Student: How does a binder grip a helical surface where greasy and aromatic side chains lie beside polar and acidic ones? That is the problem at this site on RNA polymerase subunit sigma-70 from Chitinophaga.

The target: MKTEQQLVEQAKSDPNAFGELYDQYYSKIFNYAFRITGDYVIACDIAAETFMKAFTKINSFQWKGISVSSWFFKIATNELNQYFRSKKYTSTSLTELGAVENTSGYKHFSDETNDTISRIYMTEDFKRVQQLLQSLPPDYQKVIALKYFEEMSIKEISEIMGKKEGTIKSLISRGIDRLRQSL

The starting design, a 73-residue minibinder: MPRNIKSQAEQLYLYDPDNPKMRELLELVEEAVEAYNRGDEEEYKRKAREVVELYKKLGLEYYAEKLERELSQ

Co-folded model of the target and the binder:
Amino acid sequence: MKTEQQLVEQAKSDPNAFGELYDQYYSKIFNYAFRITGDYVIACDIAAETFMKAFTKINSFQWKGISVSSWFFKIATNELNQYFRSKKYTSTSLTELGAVENTSGYKHFSDETNDTISRIYMTEDFKRVQQLLQSLPPDYQKVIALKYFEEMSIKEISEIMGKKEGTIKSLISRGIDRLRQSL
Amino acid sequence: MPRNIKSQAEQLYLYDPDNPKMRELLELVEEAVEAYNRGDEEEYKRKAREVVELYKKLGLEYYAEKLERELSQ
Repeated sequence: MKTEQQLVEQAKSDPNAFGELYDQYYSKIFNYAFRITGDYVIACDIAAETFMKAFTKINSFQWKGISVSSWFFKIATNELNQYFRSKKYTSTSLTELGAVENTSGYKHFSDETNDTISRIYMTEDFKRVQQLLQSLPPDYQKVIALKYFEEMSIKEISEIMGKKEGTIKSLISRGIDRLRQSL
Repeated sequence: MPRNIKSQAEQLYLYDPDNPKMRELLELVEEAVEAYNRGDEEEYKRKAREVVELYKKLGLEYYAEKLERELSQ
């Protein structure tokens, strides 16, 4: 029986073990990125870059105070931050793509890629939640996604975002208040 | 799934970038993804089977078994 700690240590020198880690976390990282960006291609790119950087940095990963899960999300959050700094129109892409047709988009995505995940996230309830999230400044989007969709603890979110726990609690509280005002 | 196979091949290349078989792997995966994207299912399957064999030669059995399972669906 292989613990997560054993798998991570093996993955430092064995690409087969890294492949197992990749498969354990890929969908979670993709869903996190897609929920925030609303763009299938961009979410794929963020997930791919997250695991590329995780691969090059896994030898420096230390178990003190952070799980490997939180570590992957920290890298993904850094990729999202870079994306927002360079973004021109990405937060509006889903709104424009929504006019491209949900059902046709699902059939287009059914060409045997990761379309199943995309179809789940293109439901009407998902679109409405996503639009509300995208109305928030990026730090609010990330704390809400991490807290309520990825079910991270305040401590984990503090490690992921590099902010004090009190700041994370304040961002969550203010983020929820902003979402209520938009309803 | 072809987008994941390409990103995984790029990661694997970093394990041993001086190995000419890692360059061969990247090229073969690119060809498989291109075949998939143009709808050439027979060429995709043929290239993907070559990828499986190259994974085995490289000792990447986890990746070989995963791709074999996907091809048998």

Tutor: It has to cover the nonpolar parts while giving the polar groups partners. Here the binder's first helix lies against target Pro15, Tyr22, Met52 and Phe55, while its fourth helix and the preceding loop meet target Asn16 through Asp23. All the structures and shifts in binding we discuss are computed, not measured.

Student: What happens with E10V+L60V?

Tutor: Predicted affinity is far lower, with no reliable pose. Binder Glu10 only grazed target Met52, whereas loop residue Leu60 rested on target Pro15. Valine may be too short to reach that ring, but the changes cannot be separated.

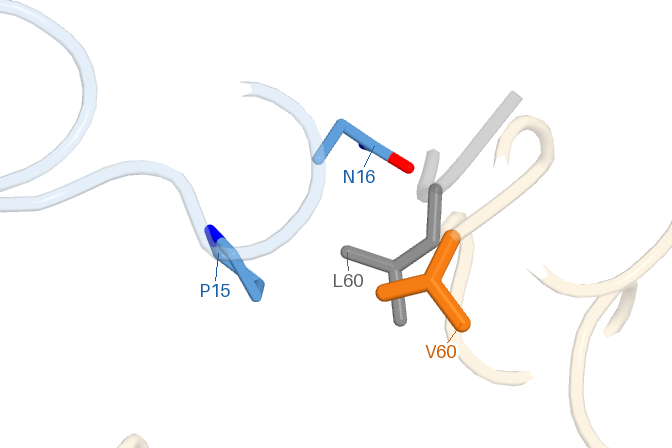
L60V beside target Pro15 and Asn16, with the old side chain gray, the new one orange and target residues blue. Dashes in these pictures mark polar contacts in a single prediction; the text follows the consensus of the predictions, so the two can differ.

Student: And Q8F+Y15N, both in the first helix?

Tutor: That variant comes out far behind in the prediction, without a trustworthy placement. Binder Gln8 lay against target Tyr22. Binder Tyr15 covered target Ser13, Asp14, Pro15 and Phe55 and hydrogen-bonded to the Ala11 backbone. Asparagine probably cannot replace so broad a ring, though either change could be responsible.

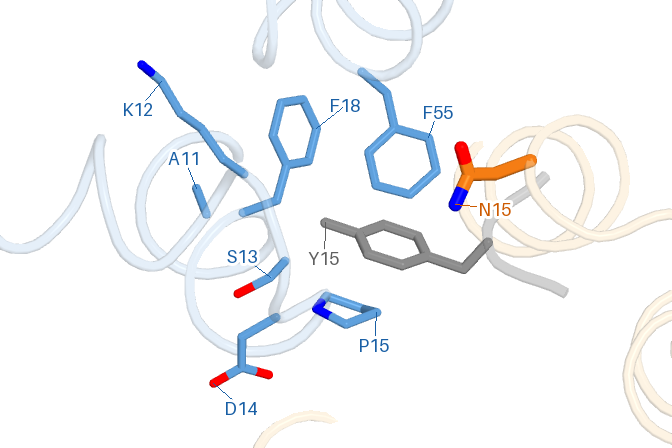
Y15N with target Ala11 through Pro15, Phe18 and Phe55.

Student: What about E61P, in the fourth helix?

Tutor: Predicted affinity is about the same. Binder Glu61 made a backbone hydrogen bond to target Asn16. Proline has no amide hydrogen to donate and packs against Asn16 instead, apparently an even trade.

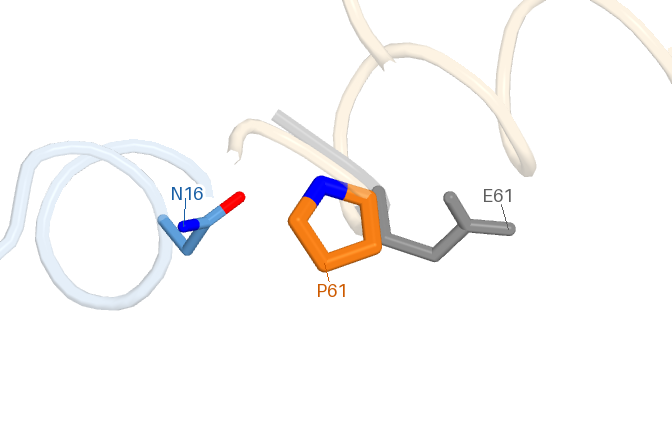
E61P beside target Asn16.

Student: How does E10H fare?

Tutor: It finishes level in the prediction. Histidine, like glutamate, only brushes target Met52, suggesting a peripheral position. Binder Asn4 gains contact with target Tyr22, while binder Gln11 loses target Phe51.

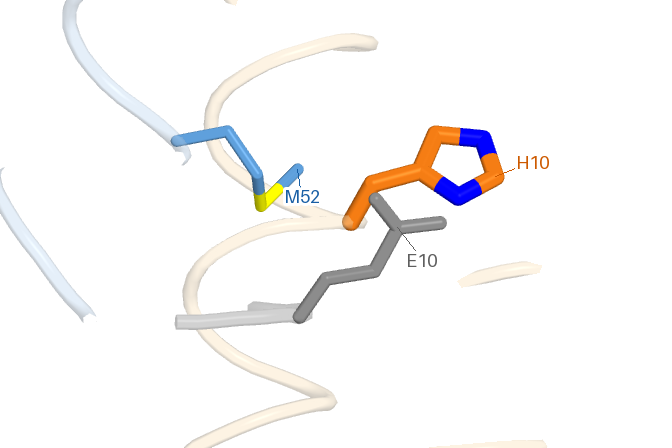
E10H near target Met52.

Student: And Y36N+L60E?

Tutor: The pair is predicted to destabilize the complex greatly, leaving no dependable pose. Binder Tyr36, in the second helix, had no lasting target contact, though it could matter to the fold. Glutamate at 60 would put a charge where leucine covered the nonpolar ring of target Pro15, a plausible cost.

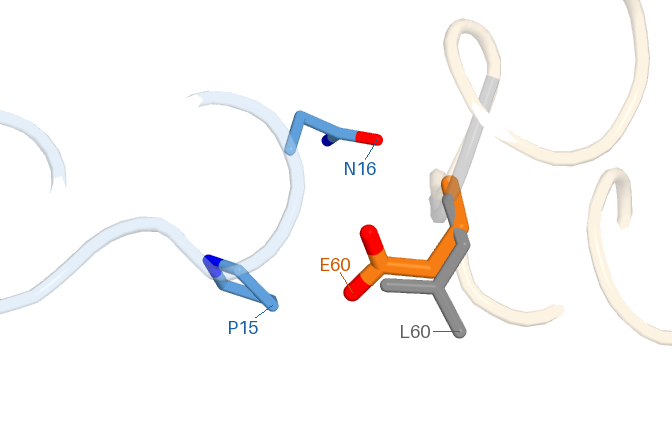
L60E, laid onto the earlier design's pose, near target Pro15 and Asn16.

Student: What does M1F+L60I do?

Tutor: It comes out behind in the prediction, and its placement is uncertain. Binder Met1 made no persistent contact. Isoleucine is as greasy as Leu60 but branches closer to the backbone, so shape may matter against target Pro15, although M1F could contribute.

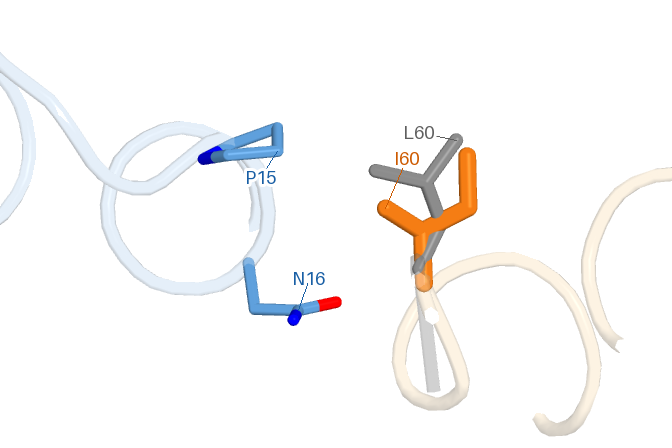
L60I beside target Pro15 and Asn16.

Student: How about L12Q+E61S?

Tutor: Predicted affinity falls steeply, and no convincing pose emerges. Binder Leu12, in the first helix, also leaned on target Pro15. Since serine at 61 could still make the backbone bond to target Asn16, I suspect the polar glutamine more.

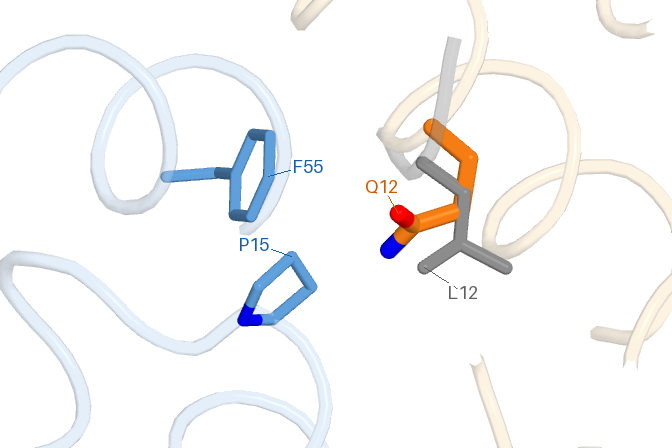
L12Q with target Pro15 and Phe55.

Student: What about Y15W alone?

Tutor: The modelled interface improves, making this the best design so far. Tryptophan gives up tyrosine's hydrogen bond to the target Ala11 backbone but still covers Ser13, Asp14, Pro15 and Phe55, and binder Asn4 picks up target Tyr22. A broader ring seems worth more here than that bond.

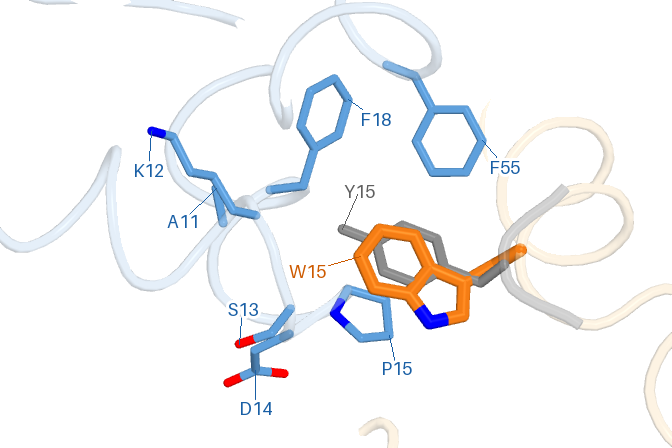
Y15W with target Ala11 through Pro15, Phe18 and Phe55.

Student: On that background, what does S7Q+Q11Y do?

Tutor: It comes out ahead in the prediction, and both changes carry forward. In the first helix, Gln7 keeps serine's hydrogen bond to target Tyr22 and adds packing on Tyr22 and Ala48. Tyr11 retains glutamine's contacts with target Tyr22 and Met52 and also reaches Phe18 and Phe55. Binder Tyr63 gains target Asn16, while Trp15 loses Asp14. Fuller coverage of the nonpolar patch probably helps, but the credit cannot be divided.

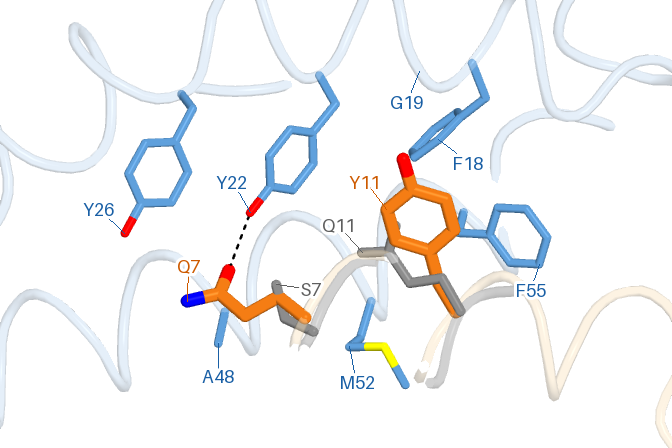
S7Q and Q11Y with target Phe18, Gly19, Tyr22, Tyr26, Ala48, Met52 and Phe55.

Student: And Q7E+L12N?

Tutor: The modelled interface deteriorates sharply. Binder Glu7 keeps the hydrogen bond to target Tyr22 and the contact with Ala48, but stops packing on Tyr22. Asn12 hardly reaches target Pro15, which leucine covered, so that ring may be left poorly shielded.

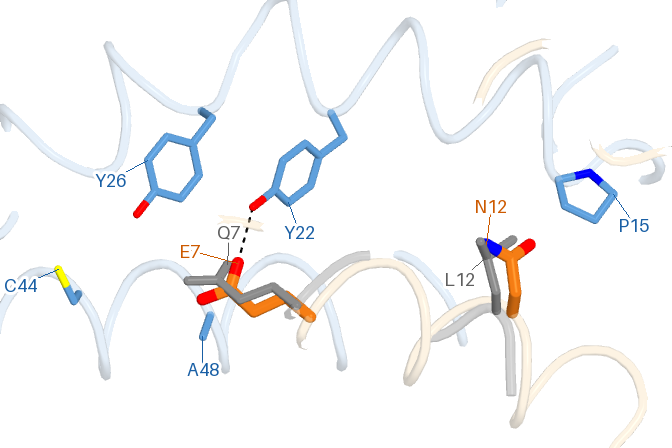
Q7E and L12N with target Pro15, Tyr22, Tyr26, Cys44 and Ala48.

Student: What comes of W15F+G59M?

Tutor: Predicted affinity is much lower, and the binder shifts. Its Phe15 has no steady contact, whereas tryptophan lay on target Pro15 and Phe55. In the loop, Gly59's backbone bond to target Asn16 disappears, and methionine merely skims Tyr22 and Cys44. Either the smaller ring or the loss of glycine's flexibility could be responsible.

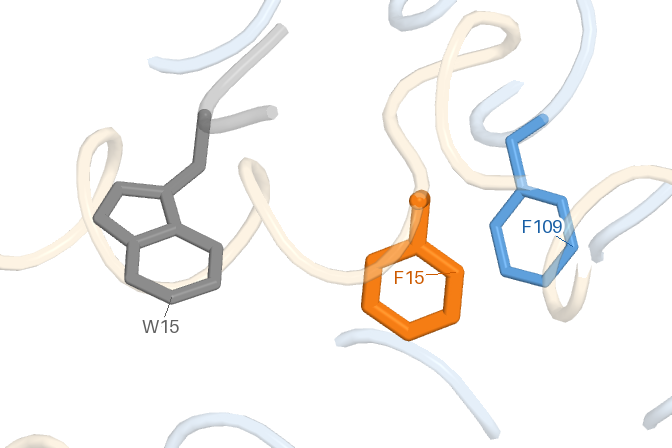
W15F, with the old binder laid onto the new pose, and target Phe109.

Student: And Q8F+W15F?

Tutor: This variant falls far behind in the prediction. Binder Phe8 packs on target Tyr22 as glutamine did, and Phe15 touches target Ser13, Pro15 and Phe55. Yet binder Gln7 loses its hydrogen bond to Tyr22, and Asn4 leaves target Tyr26. These contacts do not fully explain so large a drop.

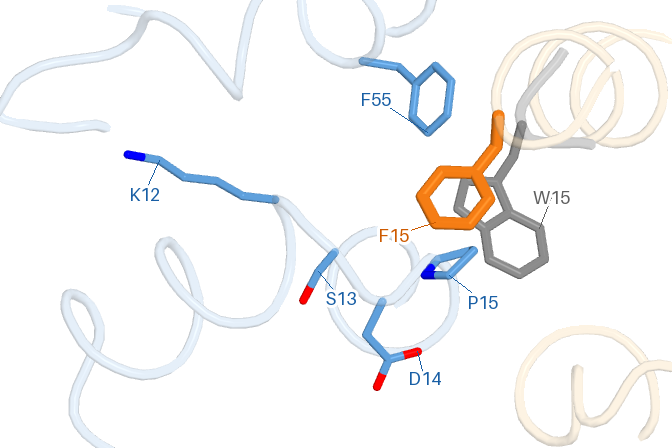
W15F with target Lys12 through Pro15 and Phe55.

Student: What about Q8Y?

Tutor: Predicted affinity is essentially unchanged. Tyrosine keeps glutamine's contact with target Tyr22 and adds packing and a hydrogen bond to Asp23. Binder Gln7 gains target Met52 but loses its bond to Tyr22, so the effects may cancel. Gln8 stays.

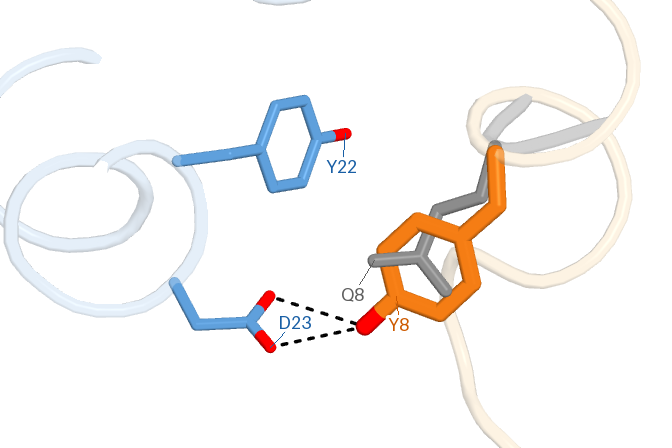
Q8Y, with the old binder laid onto the new pose, beside target Tyr22 and Asp23.

Student: And Q7E by itself?

Tutor: The modelled interface is neither better nor worse. Glutamate again holds the bond to target Tyr22 and touches Ala48, while losing the packing on Tyr22. That points to L12N as the main cost in the earlier pair.

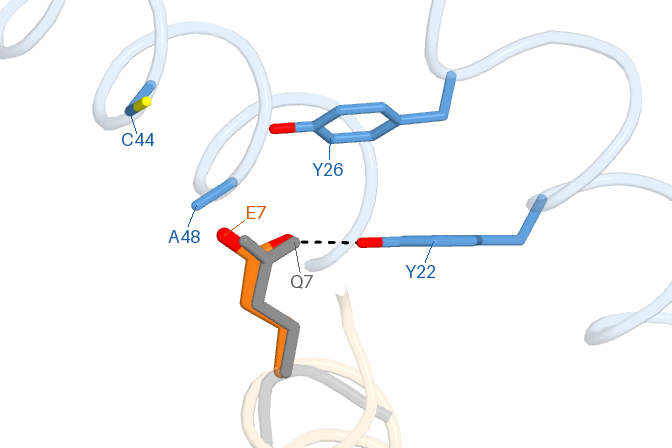
Q7E, with the old binder laid onto the new pose, near target Tyr22, Tyr26, Cys44 and Ala48.

Student: How does Y11I+E61T fare?

Tutor: It is predicted to stabilize the complex and becomes the best design so far. Binder Ile11 meets target Phe18, Tyr22, Met52 and Phe55, just as tyrosine did, and Thr61 preserves the backbone bond to Asn16. Binder Leu14 gains Phe55 and Trp15 gains Asp14 and Phe18, though Tyr63 loses Asn16. Compact isoleucine may let its neighbours settle closer, but threonine could also contribute.

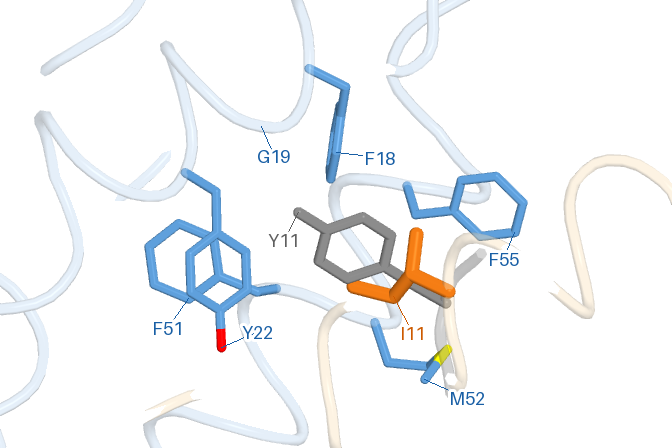
Y11I with target Phe18, Gly19, Tyr22, Phe51, Met52 and Phe55.

Student: From there, what about L60Y+K66F?

Tutor: Predicted affinity drops heavily. Binder Tyr60 still contacts target Pro15, but in the fourth helix, Lys66's salt bridge to target Asp23 gives way to mere packing by phenylalanine. Binder Gln8 also loses the hydrogen bond it had been making to Asp23. Depriving that carboxylate of partners is probably costly, and the bulk at 60 may be too.

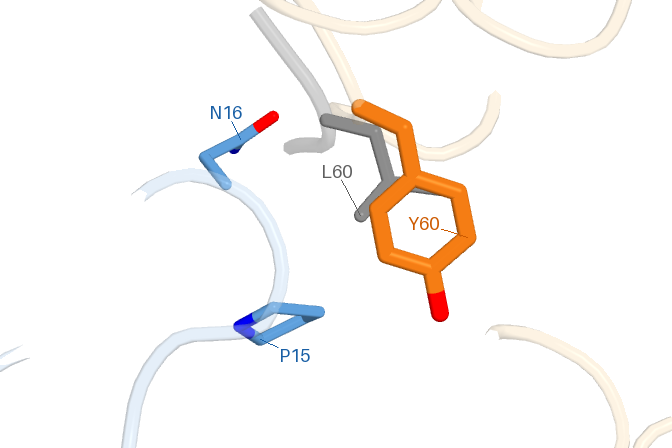
L60Y beside target Pro15 and Asn16.

Student: And Y63R?

Tutor: It is predicted to destabilize the complex severely, with no credible pose. Binder Tyr63, in the fourth helix, lay on target Pro15 and Gly19 and hydrogen-bonded to their backbone. Glycine leaves room for a flat ring, a fit that flexible, charged arginine presumably cannot reproduce.

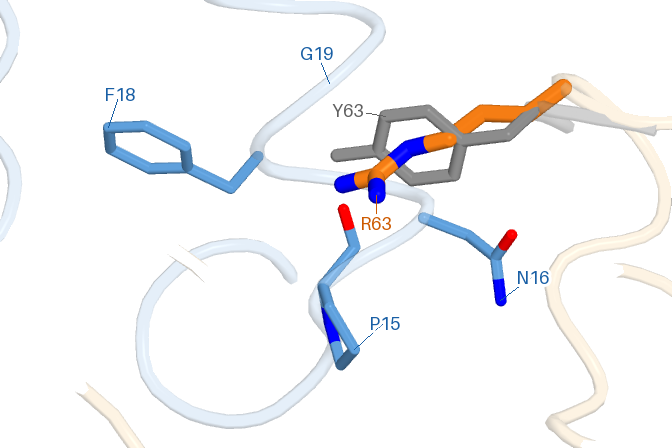
Y63R, laid onto the earlier design's pose, with target Pro15, Asn16, Phe18 and Gly19.

Student: What happens with Q8F+L60F?

Tutor: The modelled interface deteriorates badly. The new rings keep the contacts with target Tyr22 and Pro15, respectively, but binder Phe8 cannot hydrogen-bond to Asp23. Binder Trp15 loses target Asp14 and Phe18, and Asn4 loses Tyr26. The extra bulk may pry the surfaces apart, though neither change is isolated.

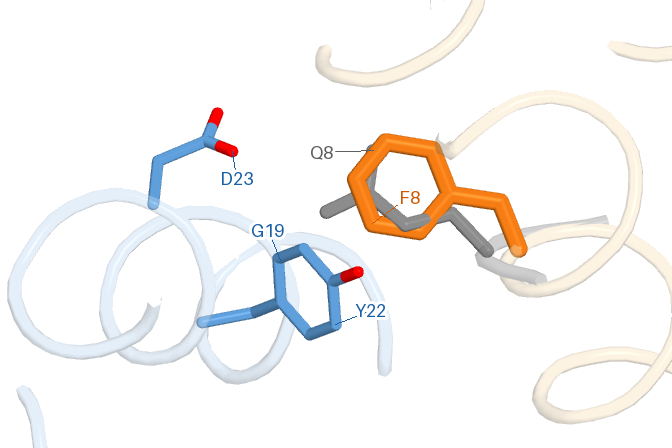
Q8F with target Gly19, Tyr22 and Asp23.

Student: Which design is best overall?

Tutor: The one carrying S7Q+Q11I+Y15W+E61T relative to the start. It comes out far ahead of that design in the prediction, with a confidently modelled interface.

Its sequence: MPRNIKQQAEILYLWDPDNPKMRELLELVEEAVEAYNRGDEEEYKRKAREVVELYKKLGLTYYAEKLERELSQ

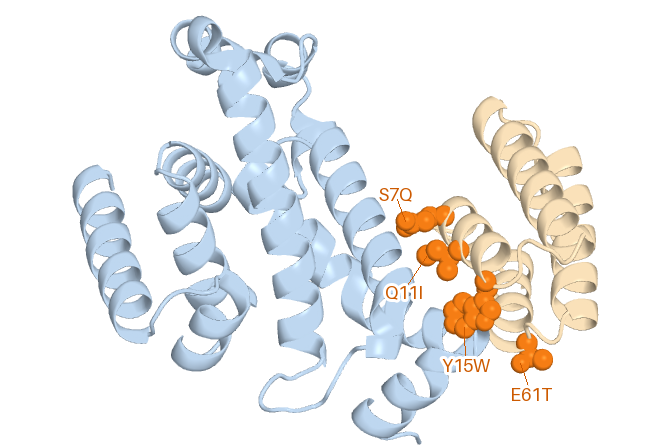
The whole final complex, with the target pale blue, the binder pale orange and the side chains that differ from the start as orange spheres.

Student: So what does this target want from a binder?

Tutor: The predictions favor nonpolar cover for target Phe18, Tyr22, Met52 and Phe55, supplied by binder Ile11, Leu14 and a broad Trp15. They also favor enclosing target Pro15 with binder Leu12, Leu60, Trp15 and Tyr63, whose ring extends over Gly19.

Around that core, they favor polar partners: glutamine or glutamate at binder position 7 for target Tyr22, the backbone of binder residues 59, 61 and 62 for Asn16, and binder Gln8, Tyr62 and Lys66 for Asp23. Positions 10 and 61 tolerate some variation.

They argue against arginine at 63, polar residues at 12, smaller side chains at 15, phenylalanine at 8, and replacing Gly59, Leu60 or Lys66. Apart from Y63R, those warnings come from paired changes, so the blame on any one residue is tentative.